# Nanobody substitutions against a DUF427 protein

The target is a DUF427 domain-containing protein from Goekera deserti.

Target sequence: MTTARWNGTVIAESDDIVTVEGNAYFPRESVVGDVLRPSATTSHCPWKGEASYFSLEVDGKTNTDAVWTYDAPKDAAAEITGRLAFWKGVEVS

Starting nanobody, numbered sequentially along the chain: QVQLVESGGGLVQPGGSLRLSCAASGFTFSNYVMAWFRQAPGKEREGVSWLRSGRDFTTYVDSVKDRFTISRHNANNTVYLQMNMLKPEDTAIYYCAAYPNGPFTPDPEFYDYWGQGTQVTVSS

Folding the sequences together gives this model.
Amino acid sequence: MTTARWNGTVIAESDDIVTVEGNAYFPRESVVGDVLRPSATTSHCPWKGEASYFSLEVDGKTNTDAVWTYDAPKDAAAEITGRLAFWKGVEVS
Amino acid sequence: QVQLVESGGGLVQPGGSLRLSCAASGFTFSNYVMAWFRQAPGKEREGVSWLRSGRDFTTYVDSVKDRFTISRHNANNTVYLQMNMLKPEDTAIYYCAAYPNGPFTPDPEFYDYWGQGTQVTVSS
């Protein structure tokens, strides 16, 4: 069981984790509650492709661009398609 | 106070090699993505290579793949970029950059810490 927690609040929890480059990728359905907010931010990884971002909103507090995902990754990263990874103070344990 | 200090730049002929170093202080590498960027005259700063500390995962842009190697070799918090088979188009200021645990990205906006850069010139 892997848990993502921000400011003491669990935001995702799953036994179905894919680990790539030391980052845990959660199934999108494992998110707890309505905490994801859209973001226009994108980034590009040379071998994974284009990442999209969400912000987190928990108890009126916002963590901008704290979640990334690859909705259409390059073939080498196909196993993480649509999964969510967390950073910017989100604790994964 | 976080510091990144690059060294090892210089003038080299095409086909030659250089090894860049980035000495880091003020933080523990194990929680960071370390990257090399470069900026050629009149061009935007571009990512070259990335390393996630602690697990030695590495990635490169296609133009330097098989010629450049990023590494981290000891407890003195130093990242290296070994550059082989250098070409005139590799001429640039090379920057070491770091940000906490996140995606590998070529976008400079994501990086919290930057060195001052070291000049690499490939010319006959």
């Amino acid at each position: 069981m892997t848990t993502a927690r921000w400011n003491g609040t669990v935001i995702a929890e799953s036994d179905d984790i894919v680990t790539v480059e030391g980052n845990a990728y959660f199934p999108r359905e494992s998110v707890v509650g309505d905490v994801l907010r859209p973001s226009a931010t994108t980034s590009h990884c040379p071998w994974k492709g284009e990442a999209s971002y969400f912000s987190l909103e928990v108890d009126g507090k916002t963590n901008t661009d704290a979640v990334w995902t690859y909705d259409a990754p390059k073939d080498a990263a196909a196993e993480i398609t649509g999964r969510l990874a967390f950073w910017k103070g989100v604790e994964v344990s | 106070q976080v510091q990144l200090v690059e060294s090892g730049g210089g003038l080299v002929q095409p086909g030659g090699s250089l090894r860049l170093s980035c000495a880091a202080s003020g933080f523990t590498f194990s929680n960071y993505v370390m990257a090399w960027f470069r900026q050629a005259p009149g061009k935007e700063r571009e990512g070259v290579s990335w390393l996630r500390s602690g697990r030695d995962f590495t990635t490169y842009v296609d133009s330097v793949k098989d010629r450049f190697t990023i590494s981290r070799h000891n407890a003195n918090n130093t990242v290296y970029l070994q550059m082989n088979m250098l070409k005139p188009e590799d001429t640039a200021i090379y920057y070491c950059a770091a940000y906490p645990n996140g995606p590998f990205t070529p976008d400079p906006e994501f990086y919290d810490y930057w060195g001052q850069g070291t000049q690499v010139t490939v010319s006959s």

All structures and binding outcomes here are computed predictions, not measurements.

## Gly102Ser and Phe110Leu

Problem: Would dropping Gly102Ser with Phe110Leu mean missing a better predicted binder?

Solution: No, drop this candidate; predicted binding declines. In the binder's CDR3 loop, Phe110 rests against target Thr41, Ser43, Tyr53 and Trp87, while Gly102 grazes target Asn23, Trp68 and Trp87. The candidate cannot be placed reliably, so the starting design remains the incumbent.

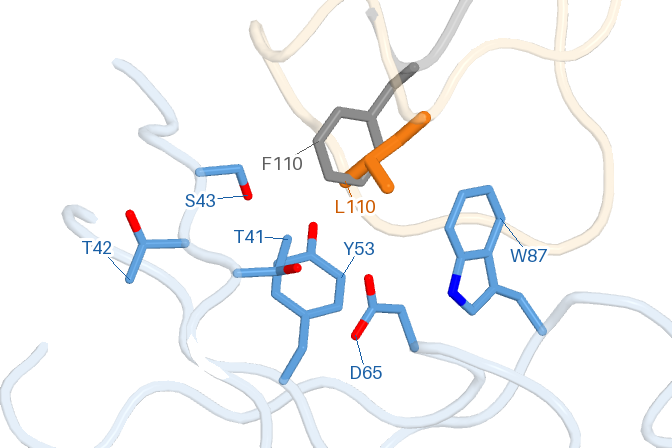
Phe110Leu is shown with the old side chain gray, the new one orange, and target residues including Thr41, Ser43, Tyr53 and Trp87 blue. Each close-up shows one of several predicted models, with close polar atoms joined by dashes; the text goes by what most predictions agree on, which may be fewer bonds.

## Phe104Lys and Thr105Asn

Problem: How does Phe104Lys with Thr105Asn compare with the incumbent?

Solution: It is predicted to underperform. In CDR3, Phe104 lies against target Glu21, and Thr105 brushes target Ser43 and His44. Lysine could in principle pair with the glutamate, but no dependable pose emerges to support this.

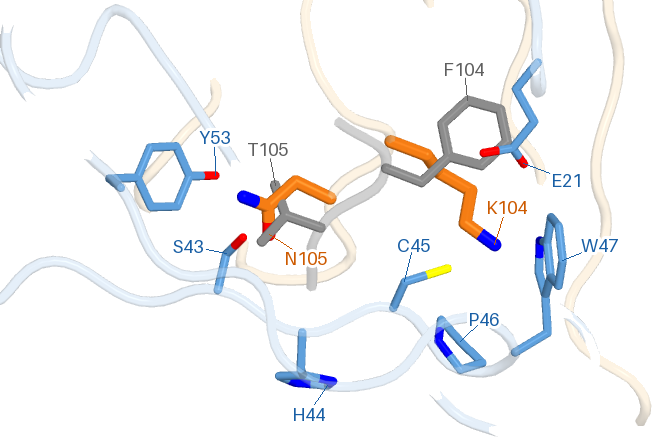
Phe104Lys and Thr105Asn appear with target Glu21, Ser43 and His44.

## Pro103Tyr and Pro106Val

Problem: Are Pro103Tyr and Pro106Val likely to reinforce the interaction?

Solution: No, they are predicted to undermine it. Binder Pro103 nestles against target Tyr53, Trp68 and Trp87, and Pro106 against target His44. The new pose is uncertain. Tyrosine may be too bulky for that aromatic cluster, but neither substitution is tested alone.

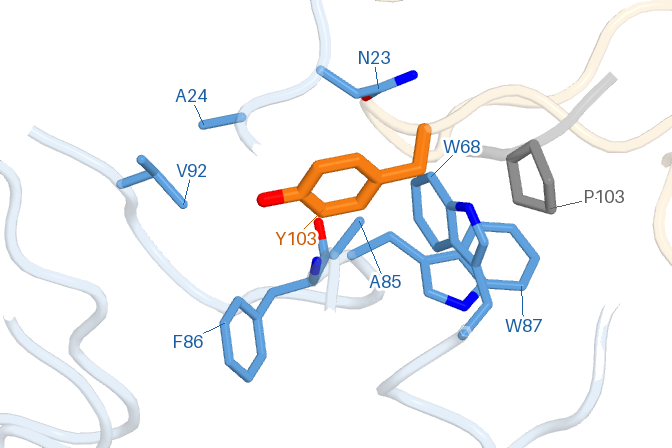
Pro103Tyr, laid onto the earlier design's pose, appears with target Asn23, Trp68 and Trp87.

## Gly102Ser and Phe110Trp

Problem: Would skipping Gly102Ser with Phe110Trp forfeit a predicted gain?

Solution: No, computed binding declines, and the binder finds no reliable placement. Both leucine and tryptophan at binder position 110 have now lost alongside Gly102Ser. The shared serine may crowd target Asn23, Trp68 and Trp87, though its effect is not isolated.

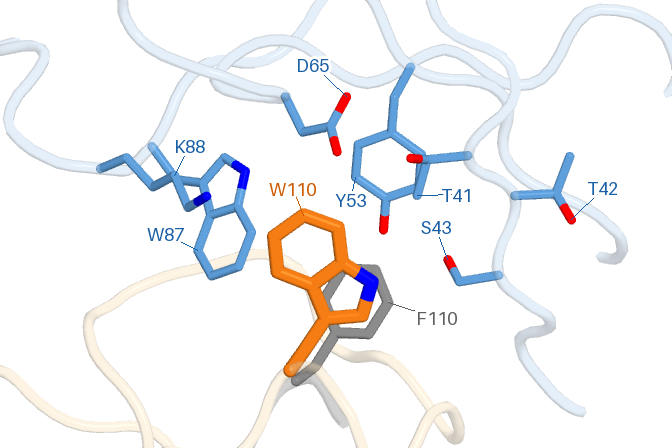
Phe110Trp appears with target Thr41, Ser43, Tyr53 and Trp87.

## Arg52His and Gly102Ala

Problem: How do Arg52His and Gly102Ala affect this binder?

Solution: The candidate is expected to trail the incumbent. In CDR2, Arg52 hydrogen-bonds to the backbone of target Glu21 and touches target Gly22. Histidine has less reach and alanine needs more room than glycine, but without a trustworthy pose either explanation is conjecture.

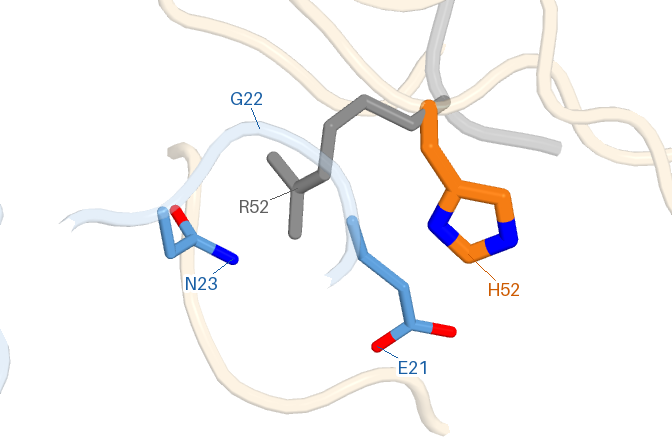
Arg52His appears with target Glu21, Gly22 and Asn23.

## Pro106Asp

Problem: Is Pro106Asp likely to strengthen the interaction?

Solution: Yes, the predicted gain is large, and this becomes the incumbent. Binder Pro106 simply rests on target His44. Aspartate keeps that contact, reaches target Pro46, and hydrogen-bonds to His44 both backbone to backbone and through a side chain. Proline lacks an amide hydrogen, so replacing it plausibly frees the backbone to pair.

Binder Arg55 and Thr105 also gain hydrogen bonds to the target backbone, and binder Val61 meets target Pro46, although Pro103 leaves target Trp87.

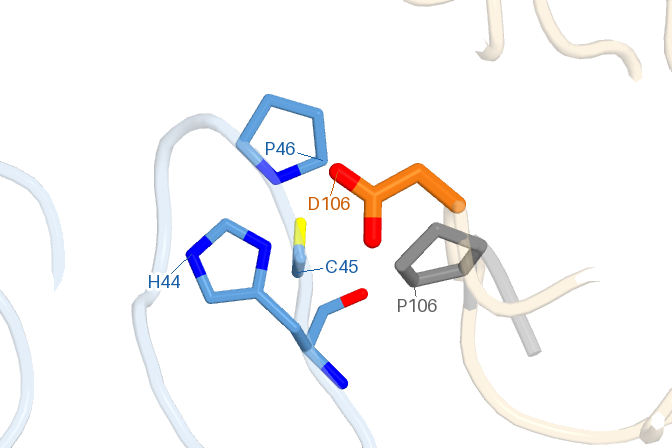
Pro106Asp appears with target His44, Cys45 and Pro46.

## Phe104Leu

Problem: Would leaving out Phe104Leu mean overlooking a better predicted binder?

Solution: No, predicted binding is about the same, so the incumbent stays. Leucine keeps the contact with target Glu21 and adds target Cys45 and Pro46. Binder Pro103 gains target Tyr53 and Trp87, while binder Phe57 loses target Gly22. Extra contacts do not guarantee improvement.

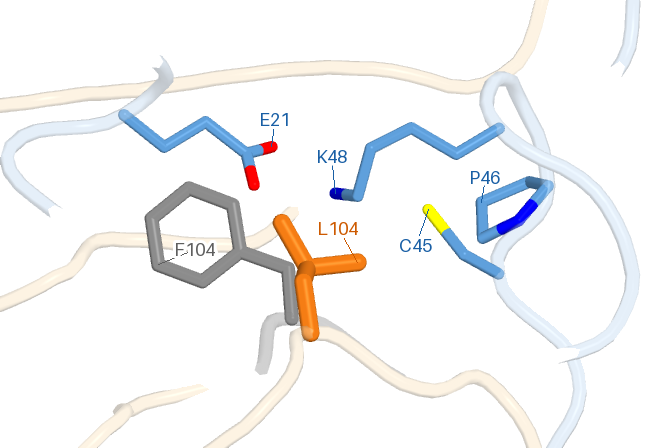
Phe104Leu appears with target Glu21, Cys45 and Pro46.

## Phe104Leu and Thr105Ile

Problem: How does Phe104Leu with Thr105Ile fare against the incumbent?

Solution: It is predicted to outperform it by far, and both substitutions carry forward. Binder Leu104 trades target Glu21 for the nonpolar Cys45 and Pro46. Binder Ile105 gives up threonine's hydrogen bond to the target His44 backbone and leans on target Ser43. Binder Pro103 gains target Tyr53 and Trp87, and Phe110 exchanges target Tyr53 for Thr41.

Because Phe104Leu alone is neutral, Thr105Ile makes the difference, at least alongside leucine. Its nonpolar bulk may seat the loop better.

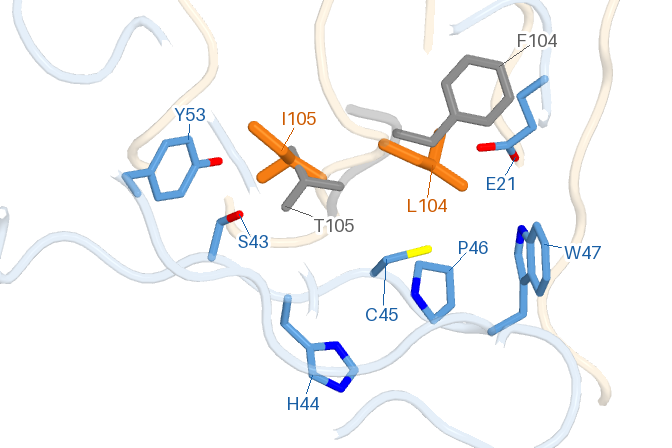
Phe104Leu and Thr105Ile appear with target Ser43, His44, Cys45 and Pro46.

## Phe110Asn

Problem: Is the interaction likely to be reinforced by Phe110Asn?

Solution: No, it is predicted to weaken greatly. Asparagine hydrogen-bonds to the backbone of target Thr42 but surrenders the ring's contacts with target Thr41 and Ser43. Covering this strand apparently matters more than adding a polar bond, which must compete with water.

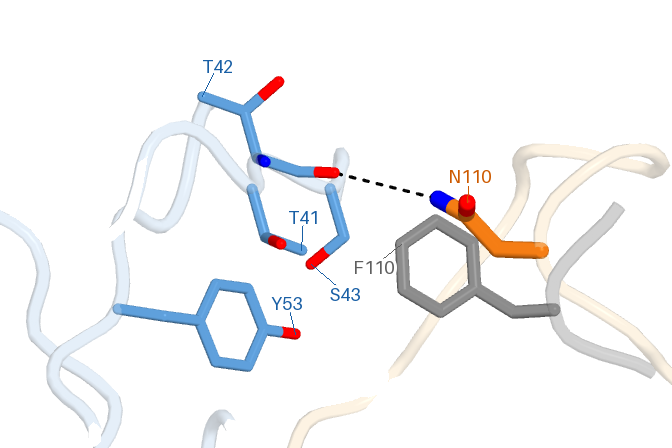
Phe110Asn appears with target Thr41, Thr42 and Ser43.

## Trp50Phe and Ile105Ser

Problem: Would discarding Trp50Phe with Ile105Ser sacrifice a predicted improvement?

Solution: No, modelled binding falls sharply. In CDR2, either ring at position 50 meets target Pro46. Binder Ser105, however, only skims target Ser43, and binder Asp107 and Phe110 lose contacts along the same stretch. Losing isoleucine's bulk is a plausible cause, though Trp50Phe may contribute.

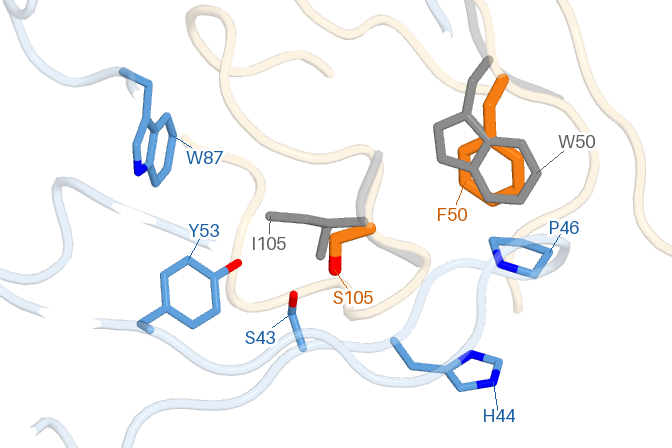
Ile105Ser and Trp50Phe appear with target Ser43, His44 and Pro46.

## Arg52Ser and Pro103Leu

Problem: How does Arg52Ser with Pro103Leu measure up to the incumbent?

Solution: It is predicted to do far worse. Binder position 52 makes only glancing contact before and after. Binder Leu103 keeps target Trp68 but loses Tyr53 and Trp87, and binder Leu104 slips off target Pro46. This suggests, without isolating it, that compact proline fits the aromatic cluster better.

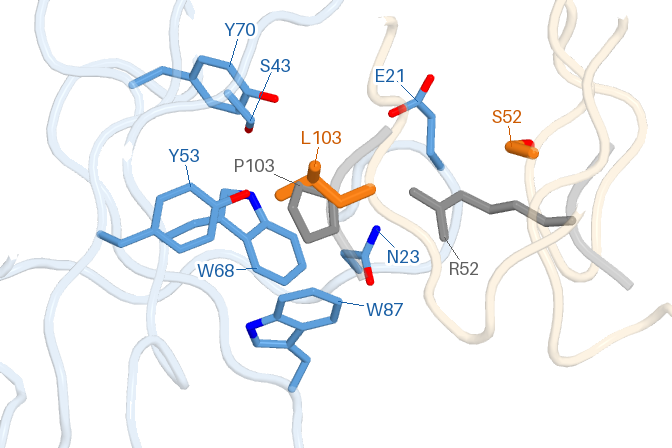
Pro103Leu and Arg52Ser appear with target Glu21, Tyr53, Trp68 and Trp87.

## Leu104Thr

Problem: Is Leu104Thr likely to reinforce the interaction?

Solution: No, it is expected to undermine it. Threonine keeps target Cys45 and hydrogen-bonds to target Glu21 but loses target Pro46, while binder Pro103 loses target Tyr53. The polar bond apparently fails to repay the lost nonpolar contact.

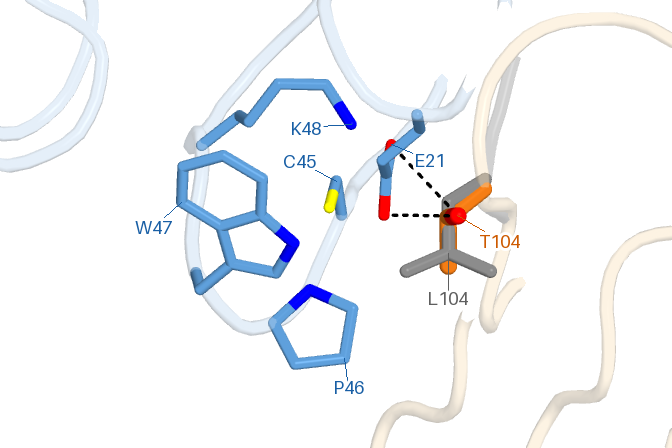
Leu104Thr appears with target Glu21, Cys45 and Pro46.

## Asn101Tyr and Leu104Arg

Problem: Would dropping Asn101Tyr with Leu104Arg mean missing a better predicted binder?

Solution: No, predicted binding declines steeply, with no credible pose. Binder Asn101 hardly reaches target Trp87, whereas Leu104 sits against target Cys45 and Pro46. A long, charged arginine may suit that nonpolar patch poorly, although tyrosine could share the blame.

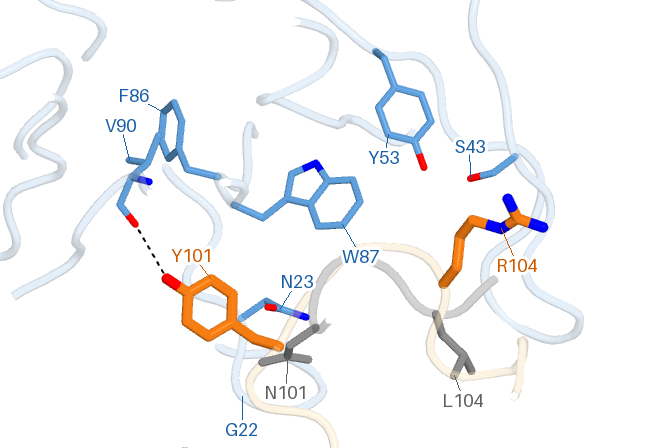
Leu104Arg and Asn101Tyr appear with target Asn23, Ser43, Tyr53 and Trp87.

## Phe57Gly and Pro103Gly

Problem: How do Phe57Gly and Pro103Gly affect the binder's standing?

Solution: The candidate is predicted to fall far behind the incumbent. Binder Phe57, in CDR2, covers target Glu21 and Gly22, and binder Pro103 meets the target's aromatic cluster. Neither new glycine holds a lasting contact, and the binder moves, plausibly because it loses both contact surface and loop rigidity.

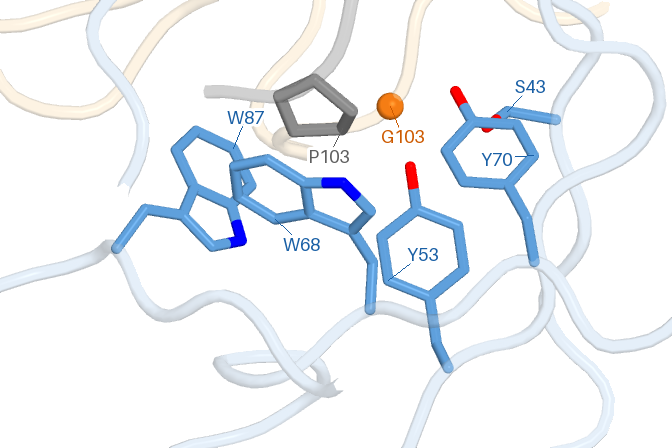
Pro103Gly appears with target Tyr53, Trp68 and Trp87.

## Phe57Pro and Leu104Asp

Problem: Are Phe57Pro and Leu104Asp likely to strengthen the interaction?

Solution: No, they are predicted to weaken it severely. No reliable pose shows why. Proline removes the aromatic ring beside target Glu21 and Gly22, while aspartate brings negative charge to a nonpolar patch near that glutamate; either could hurt.

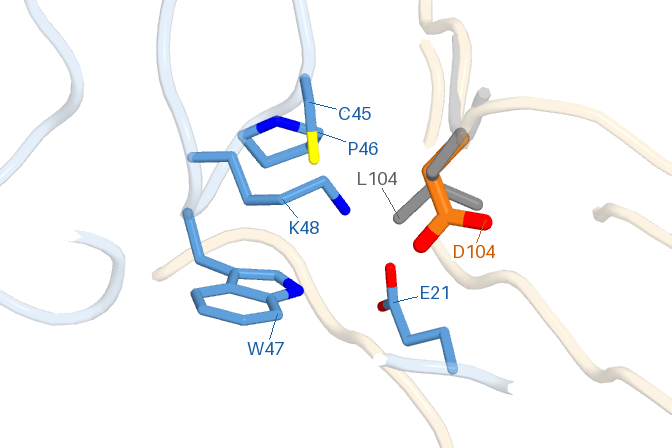
Leu104Asp appears with target Glu21, Cys45 and Pro46.

## Asn101Tyr and Asp106Leu

Problem: Would omitting Asn101Tyr with Asp106Leu forfeit a predicted gain?

Solution: No, computed binding declines. Binder Tyr101 only brushes target Gly22, Asn23 and Trp87. Binder Leu106 keeps the backbone pairing with target His44 and adds target Cys45, but loses aspartate's other hydrogen bond to His44. Binder Asp107 gains one to that histidine, so the contacts do not clearly explain the decline.

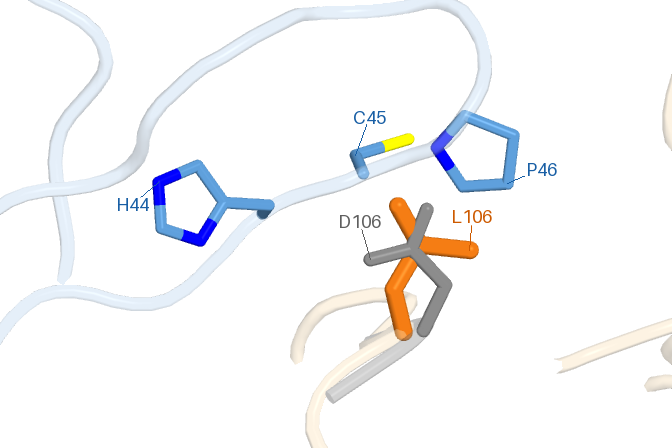
Asp106Leu appears with target His44, Cys45 and Pro46.

## Phe57Arg and Asp107Tyr

Problem: How does Phe57Arg with Asp107Tyr compare with the incumbent?

Solution: It is predicted to underperform by a wide margin. Binder Arg57 loses the ring's hold on target Glu21 and Gly22, merely grazing the glutamate despite its opposite charge. In CDR3, Tyr107 lies against target Ser43 and His44 but lacks aspartate's hydrogen bond to the His44 backbone. Either loss could be responsible.

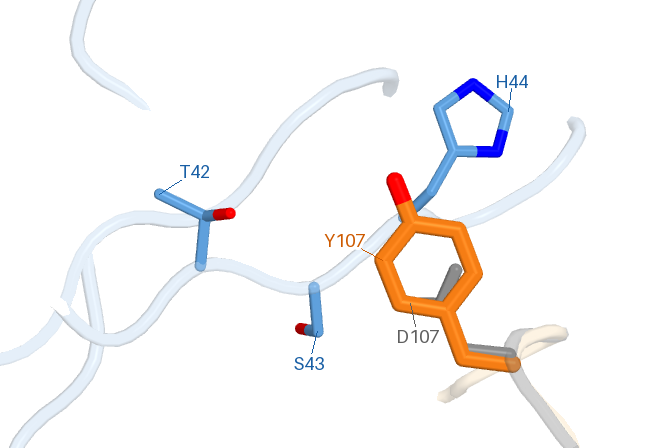
Asp107Tyr appears with target Thr42, Ser43 and His44.

## Asn101Ile and Asp106Lys

Problem: Are Asn101Ile and Asp106Lys likely to reinforce the interaction?

Solution: Yes, they are predicted to reinforce it, and both substitutions are kept. Binder Ile101, like asparagine, scarcely meets the target. Binder Lys106 loses aspartate's extra hydrogen bond but retains the backbone pairing with target His44 and contact with Pro46. Binder Asp107 gains a hydrogen bond to target His44, and the binder's Gly102 backbone gains one to target Asn23.

These neighboring bonds may explain the gain, though neither substitution can be credited alone. Position 106 evidently does not need a negative charge.

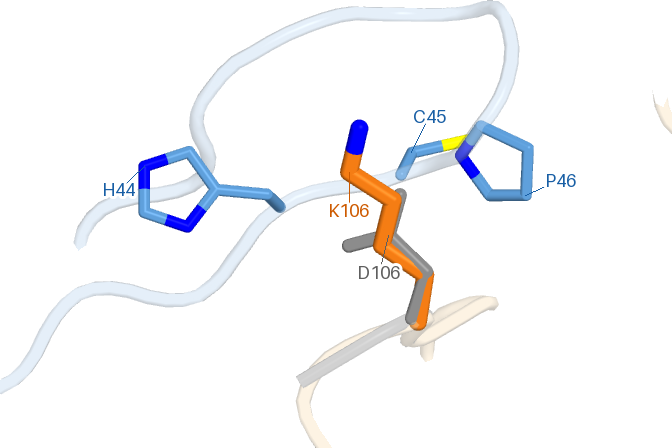
Asp106Lys appears with target His44, Cys45 and Pro46.

## What this target wants from a binder

The best design carries Asn101Ile, Phe104Leu, Thr105Ile and Pro106Lys. It is predicted to bind far better than the start, with a confidently modelled interface.

Final sequence: QVQLVESGGGLVQPGGSLRLSCAASGFTFSNYVMAWFRQAPGKEREGVSWLRSGRDFTTYVDSVKDRFTISRHNANNTVYLQMNMLKPEDTAIYYCAAYPIGPLIKDPEFYDYWGQGTQVTVSS

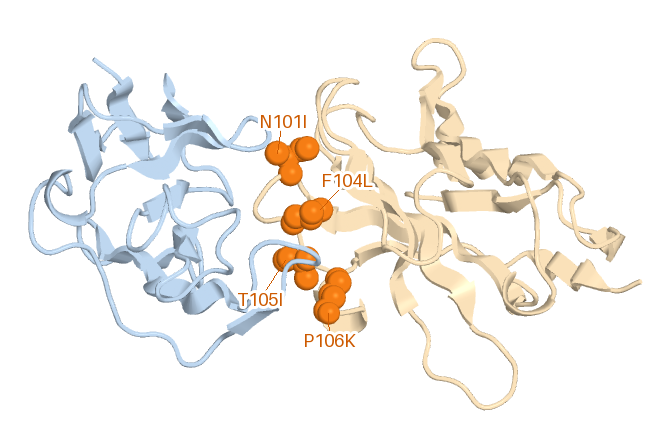
The final complex shows the target pale blue and the binder pale orange, with side chains that differ from the start as orange spheres.

The predictions favor an interface carried mainly by the binder's CDR3. They favor compact Pro103 against target Tyr53, Trp68 and Trp87, nonpolar Leu104 on target Cys45 and Pro46, and bulky Ile105 and Phe110 over target Ser43. Target His44 is best met by a free backbone amide at binder position 106 and by hydrogen bonds from binder Asp107. The binder's aromatic Trp50, Phe57 and Tyr99 add contacts with target Pro46, Glu21 and Trp87, respectively.

The predictions disfavor trading nonpolar contact for a hydrogen bond at binder positions 104 and 110. They also argue against replacing binder Phe57, Gly102, Pro103 or Asp107, although that evidence comes only from paired substitutions.